The target is a bacterial response regulatory domain-containing protein.

Target sequence: MYRILIVDDNFENRQLLAEILREIAECDFAANGLEAVNAYNLSIKKNPYNLILLDIEMPGINGLEILKKIRESEKTAGIRLGEGVPIIIVTAYEKRFLEAFNYGCDDYVLKPIDPDILVKKIEQKMRI

Starting minibinder: NARLERLEKELDALQKTMEENGYLPLNDSPASKAAVKAFKDLHDEVQEERREERRRERREERRQ

Folding the sequences together gives this model.
Amino acid sequence: MYRILIVDDNFENRQLLAEILREIAECDFAANGLEAVNAYNLSIKKNPYNLILLDIEMPGINGLEILKKIRESEKTAGIRLGEGVPIIIVTAYEKRFLEAFNYGCDDYVLKPIDPDILVKKIEQKMRI
Amino acid sequence: NARLERLEKELDALQKTMEENGYLPLNDSPASKAAVKAFKDLHDEVQEERREERRRERREERRQ
Repeated sequence: MYRILIVDDNFENRQLLAEILREIAECDFAANGLEAVNAYNLSIKKNPYNLILLDIEMPGINGLEILKKIRESEKTAGIRLGEGVPIIIVTAYEKRFLEAFNYGCDDYVLKPIDPDILVKKIEQKMRI
Repeated sequence: NARLERLEKELDALQKTMEENGYLPLNDSPASKAAVKAFKDLHDEVQEERREERRRERREERRQ
């Protein structure tokens, strides 16, 4: 059973994602950047997440800054380029698509979420 | 690593082309769909080559 961190400030979105993934993952939740970075940092010491789903379109929250902070935490912890936790961004809008990859995401999923596409992308990015 | 350097340069060039032409996931034109797929494939290839390089380094470290 994989461990996935879902970063999304909307309870109903988190519930939808967790239900889609219930057969392949145990999901933890973060509603903001502080929670996400804290959860990530705790995980690398004990039981690492296999993947992070990050919604970059949270009102009032810069989702790309969350991505950047997670990657900075990895660098500080000595995790090498290419070996960081897989991060898939979730977005309804494409204008920050290339910027997200520059900040270190590994894939994207467009809203509205197609469950089959999401699961396929997660399985493609999951590290053994 | 010459392969990684070539792949990184190709990825940078493709990204610039996509920025200049508006090739993005929601653009339905065939050129945009192809560019987005190519970008994702090339990005994955770069990441895999980085992991392969690290695996080679770890094997060398164990021999010493």

All structures and binding outcomes here are computed predictions, and none has been measured experimentally.

The first design, Gln15Ala, yields a binder predicted to grip the target less firmly than the parent sequence, meaning the best design so far. Gln15, in the binder's first helix, rests against the target's Leu98, which alanine hardly reaches. The lost packing probably explains the drop, and Gln15 stays.

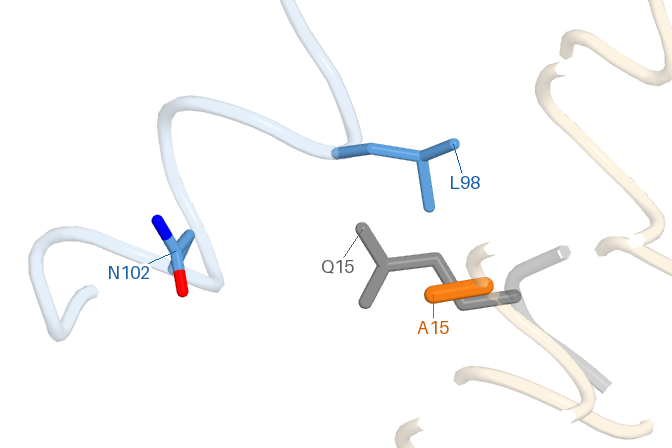
Gln15Ala is shown with the old side chain in gray, the new one in orange, and target residues Leu98 and Asn102 in blue. Throughout, dashed lines are the polar contacts of just the one model drawn; the description keeps to bonds found in a majority of the models.

Where Arg54Asn is made, in the second helix, the binder's predicted affinity climbs. Arginine puts a positive charge beside the target's Arg80. Neutral asparagine removes that likely repulsion and hydrogen-bonds to the target's Arg80, Glu83 and Leu81 backbone. The binder's Glu61 also gains a salt bridge to Arg80, although its Arg58 now approaches that same positive charge. This design becomes the parent sequence.

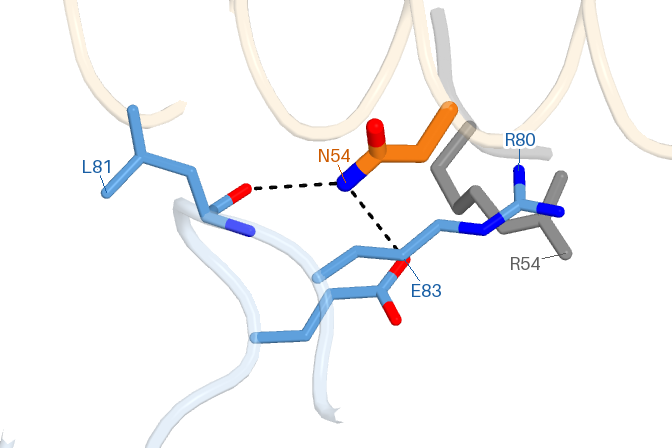
Arg54Asn is shown with the target's Arg80, Leu81 and Glu83.

Predicted binding after His43Asn, also in the second helix, is far worse than that of the parent sequence. Both side chains touch the target's Phe101, so the cost seems to arise elsewhere: the binder's Phe39 and Lys40 lose their packing against the target's Phe97 and Tyr108, respectively, and its Leu26 loses a backbone hydrogen bond to the target's Glu94. The edit is set aside.

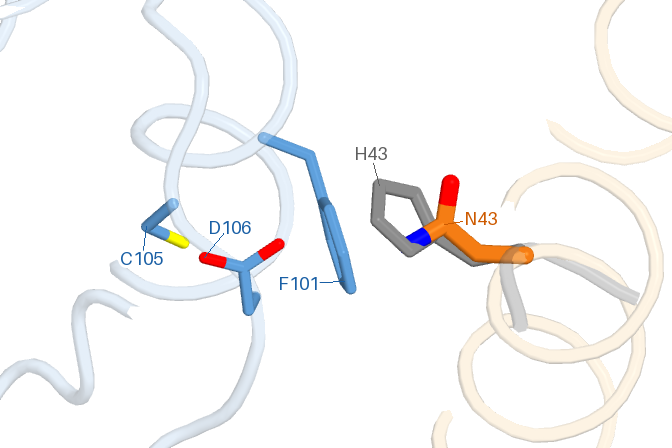
His43Asn is shown with the target's Phe101, Cys105 and Asp106.

Asn27Gln, in the loop between the helices, yields a binder expected to hold the target less firmly than the parent sequence. Asparagine only grazes the target's Glu94, whereas the longer glutamine hydrogen-bonds to it. These added contacts do not explain the decline, and Asn27 stays.

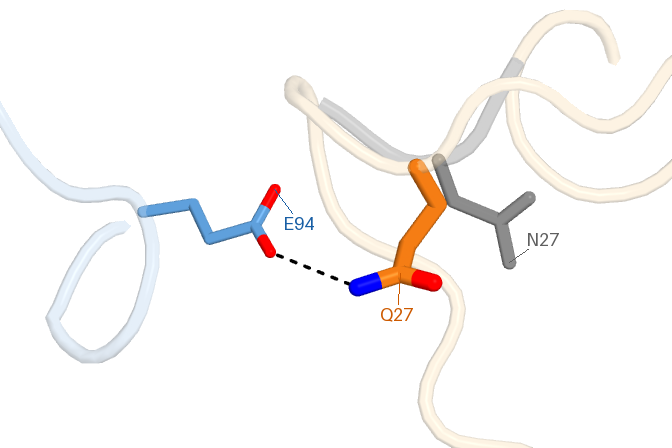
Asn27Gln is shown with the target's Glu94.

Where Glu19Gln, Leu24Ile, Phe39Ala and Arg58Gln are made together, modelled affinity falls steeply. Phe39, in the binder's second helix, spans the target's Phe97, Leu98 and Phe101, while alanine reaches only Phe101. Positions 19 and 24 lose their packing against the target's Leu98 and Glu94, and position 58 loses its salt bridge to the target's Glu83. Removing a large ring from a hydrophobic patch is plausibly costly, but the four effects cannot be separated. None of the edits is kept.

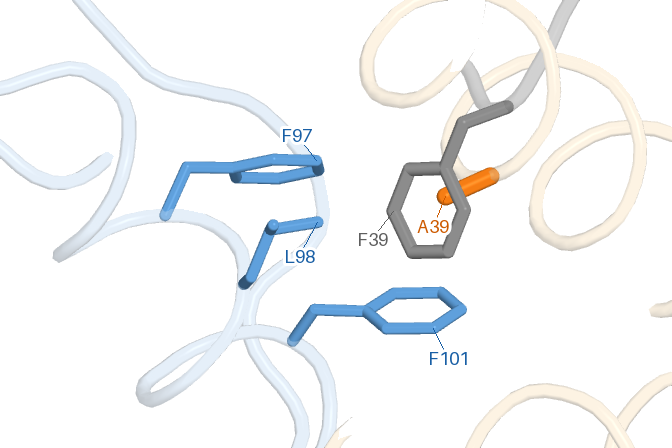
Phe39Ala is shown with the target's Phe97, Leu98 and Phe101.

Computed binding after Met18Trp, in the first helix, is much worse than that of the parent sequence. Tryptophan meets the target's Leu98 as methionine does, but the binder's Gln15 leaves that leucine, and its Leu24 and Pro25 leave the target's Glu94. The bulky, rigid ring may displace its neighbors where a flexible methionine fits. Met18 stays.

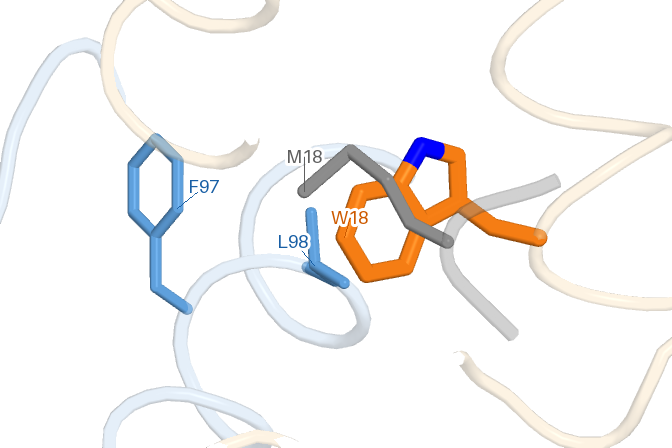
Met18Trp is shown with the target's Phe97 and Leu98.

Phe39Met yields a binder predicted to grip far less firmly than the parent sequence. Methionine still reaches the target's Leu98 and Phe101 but misses Phe97, and packing is also lost at binder positions 15, 24 and 25. Hydrophobicity alone appears insufficient here; the site probably favors a broad aromatic ring. Phe39 stays.

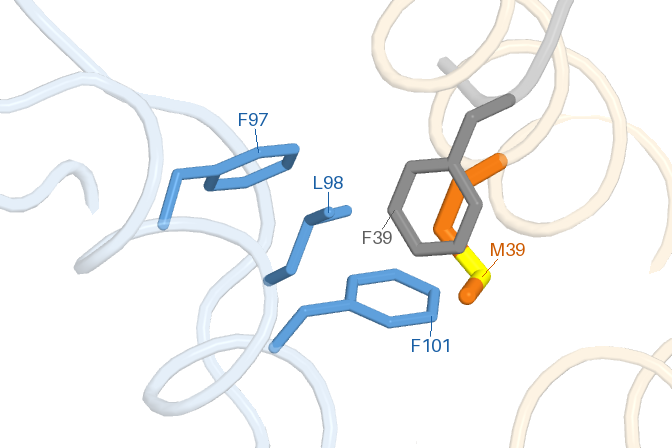
Phe39Met is shown with the target's Phe97, Leu98 and Phe101.

With Pro25Ser in the loop, the binder's expected affinity slips. Proline lies against the target's Glu94, Phe97 and Tyr108, while serine merely brushes Glu94. Proline offers a nonpolar ring and restricts the backbone, and either property could help seat the loop. Pro25 stays.

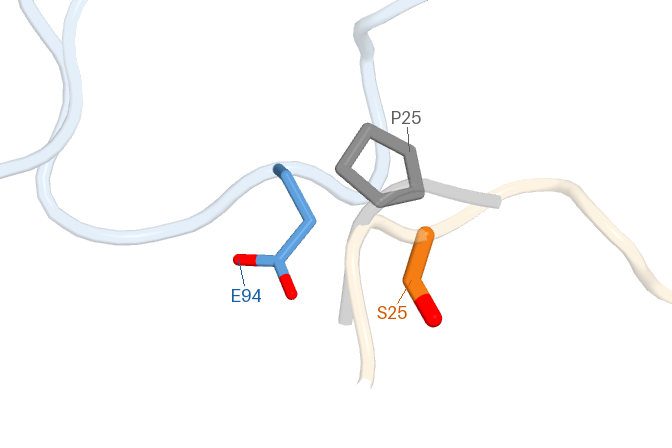
Pro25Ser is shown with the target's Glu94, the old binder laid onto the new pose.

Predicted binding after Gln15Arg is far worse than that of the parent sequence. Arginine trades packing against the target's Leu98 for a hydrogen bond to its Asn102, while the binder's loop loses contacts with the target's Glu94 and Tyr108. A long, charged side chain seems poorly suited to this edge of the hydrophobic patch, and the edit is dropped.

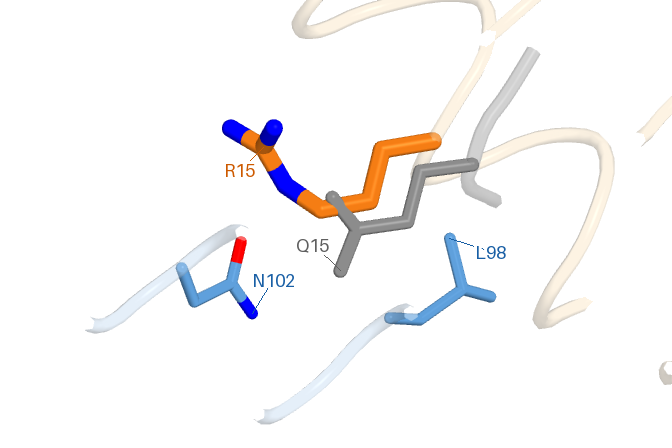
Gln15Arg is shown with the target's Leu98 and Asn102.

Combining Gln15Ala, Leu24Asp, His43Leu and Asn54Arg yields a binder expected to grip much less firmly than the parent sequence. It cannot be placed reliably on the target, so its contacts are unknown. Restoring Arg54 may bring back repulsion from the target's Arg80, but no single edit can be blamed, and none is carried forward.

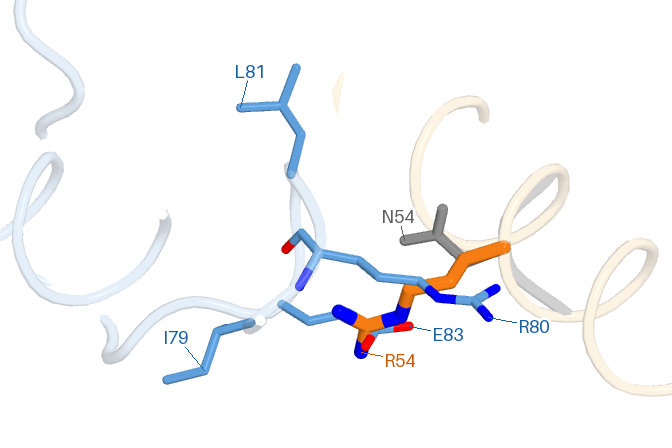
Asn54Arg is shown with the target's Arg80, Leu81 and Glu83, the variant laid onto the earlier design's pose.

Where Ala2Pro, Leu26Gly, Lys40Ile and His43Asn are made together, predicted affinity rises. Lys40, in the binder's second helix, forms a salt bridge with the target's Asp107 but lies near its positively charged Lys121. Isoleucine instead nestles against the target's Phe97, Phe101 and Tyr108, a plausible match for these nonpolar rings. Glycine at position 26 gives up contacts with the target's Glu94 and Leu110, position 43 still touches its Phe101, and position 2 has no lasting contact before or after. No edit can take sole credit, and His43Asn alone was strongly unfavorable earlier. All four pass into the new parent sequence.

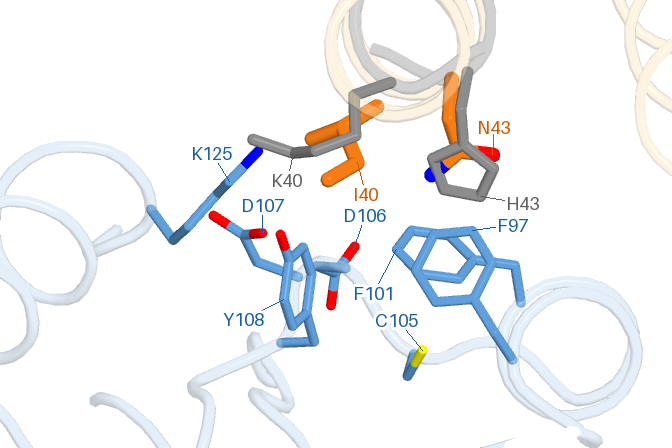
Lys40Ile and His43Asn are shown with target residues including Phe97, Phe101, Asp107 and Tyr108.

Modelled binding after Glu20Ala, in the first helix, is on par with that of the parent sequence. Neither side chain makes a persistent contact with the target, which probably explains the indifference. Glu20 stays.

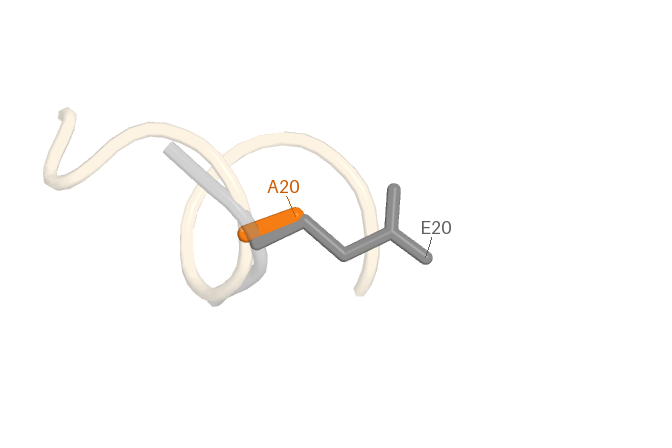
Glu20Ala is shown with no target residue close enough to draw.

Val36Ile, in the second helix, yields a binder predicted to grip about as firmly as the parent sequence. Both branched side chains lie against the target's Phe97 and Tyr108, so the extra carbon seems to add little. Meanwhile, the target's Leu98 gains contact with the binder's Leu24 and loses it with Met18. Val36 stays.

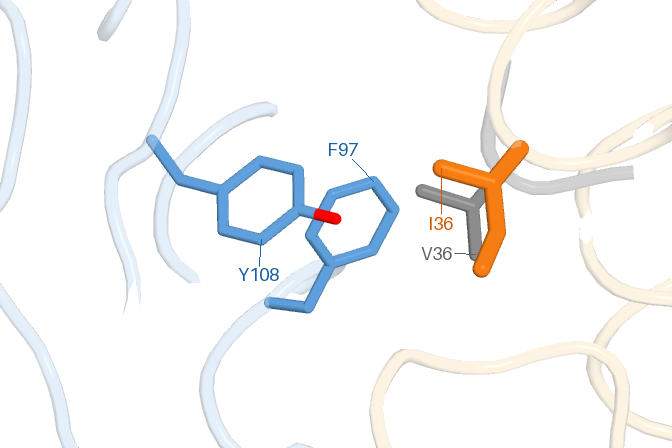
Val36Ile is shown with the target's Phe97 and Tyr108.

Where Gln15Ala, Leu24Asp, Ile40Met and Asn43His are combined, computed affinity is essentially preserved. Aspartate turns the loop's packing against the target's Lys95 into a salt bridge, while methionine keeps the target's Phe97 but loses Phe101 and Tyr108. Positions 15 and 43 retain their partners. Gains and losses may cancel, and the parent sequence is unchanged.

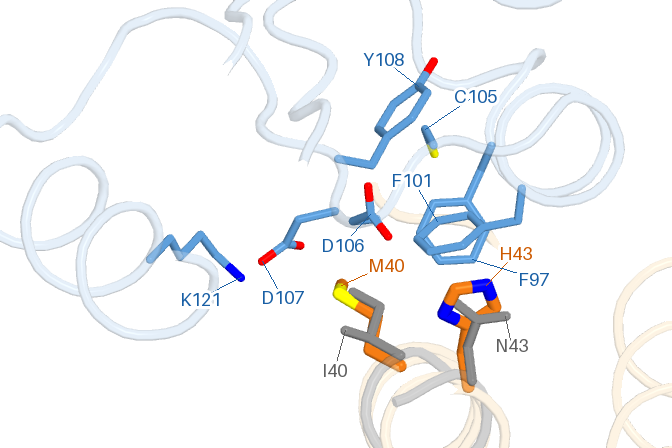
Ile40Met and Asn43His are shown with target residues including Phe97, Phe101 and Tyr108.

Predicted binding after Gln15Ala alone is better than that of the parent sequence. Here alanine sits against the target's Leu98, as glutamine does, whereas in the first design it hardly reached. The intervening edits may have seated the helix differently, although the unchanged contacts do not explain the gain. An edit's effect can reverse with its background, and this time Gln15Ala is carried forward.

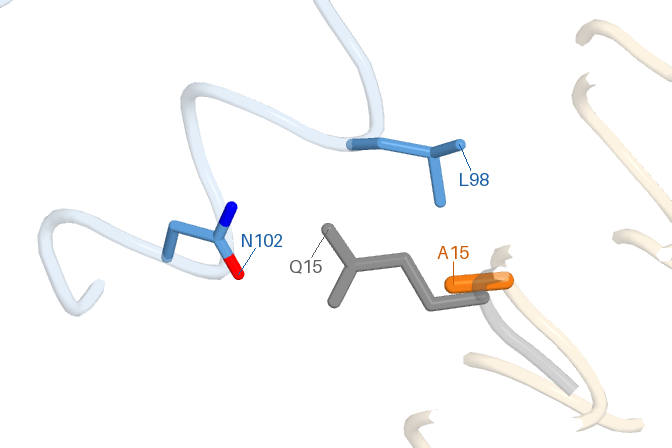
Gln15Ala is shown with the target's Leu98 and Asn102.

Together, Ala15Arg, Glu19Gln, Pro25Gly and Ile40Val yield a binder expected to hold far less firmly than the parent sequence. Position 15 shifts from the target's Leu98 to Phe101, while position 19 keeps its contact with Leu98. Glycine loses proline's contacts with the target's Phe97, Tyr108 and Leu110, and the shorter valine no longer reaches Phe101. The result echoes the earlier costs of adding Arg15 and removing Pro25 in the binder, though neither is isolated here. The edits are dropped.

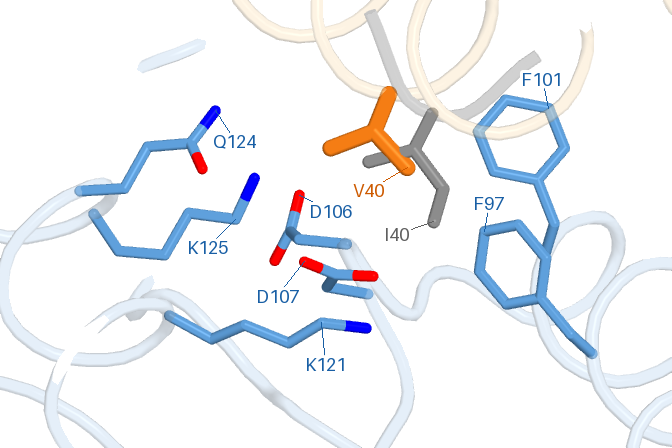
Ile40Val is shown with target residues including Phe97, Phe101 and Asp107.

The best design overall carries Ala2Pro, Gln15Ala, Leu26Gly, Lys40Ile, His43Asn and Arg54Asn. It is predicted to bind far better than the starting minibinder, with a confidently modelled interface.

Final sequence: NPRLERLEKELDALAKTMEENGYLPGNDSPASKAAVKAFIDLNDEVQEERREENRRERREERRQ

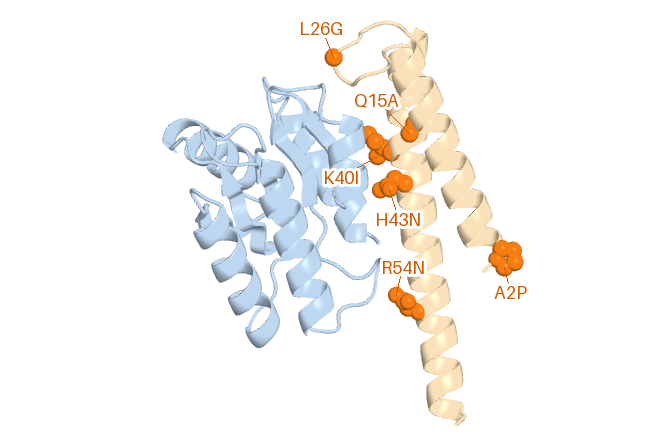
The final complex is shown with the target in pale blue, the binder in pale orange, and side chains that differ from the start as orange spheres.

The predictions favor a binder that covers the target's Phe97, Leu98, Phe101 and Tyr108 with well-fitted nonpolar side chains. On the binder, that means aromatic Phe39, flexible Met18, Pro25 in the loop, and valine or isoleucine at position 36. Ile40 also fits this patch, although its support, like that for Asn43, comes from combined edits. Small Ala15 is favored in the final background, where it reaches the target's Leu98.

Farther along the second helix, the predictions favor polar complementarity. Neutral, hydrogen-bonding Asn54 suits the target's loop from Arg80 to Glu83. In the final model, the binder's Glu57 and Glu61 pair with the target's Arg80, its Arg58 with the target's Glu83, and its Asp44 with the target's Lys125, though none of these salt bridges is tested alone.

The predictions argue against arginine at binder positions 15 and 54, tryptophan at 18, glutamine at 27, and the tested replacements of Pro25 and Phe39. They also suggest judging each edit across the whole interface, since a new hydrogen bond can come with lost packing elsewhere.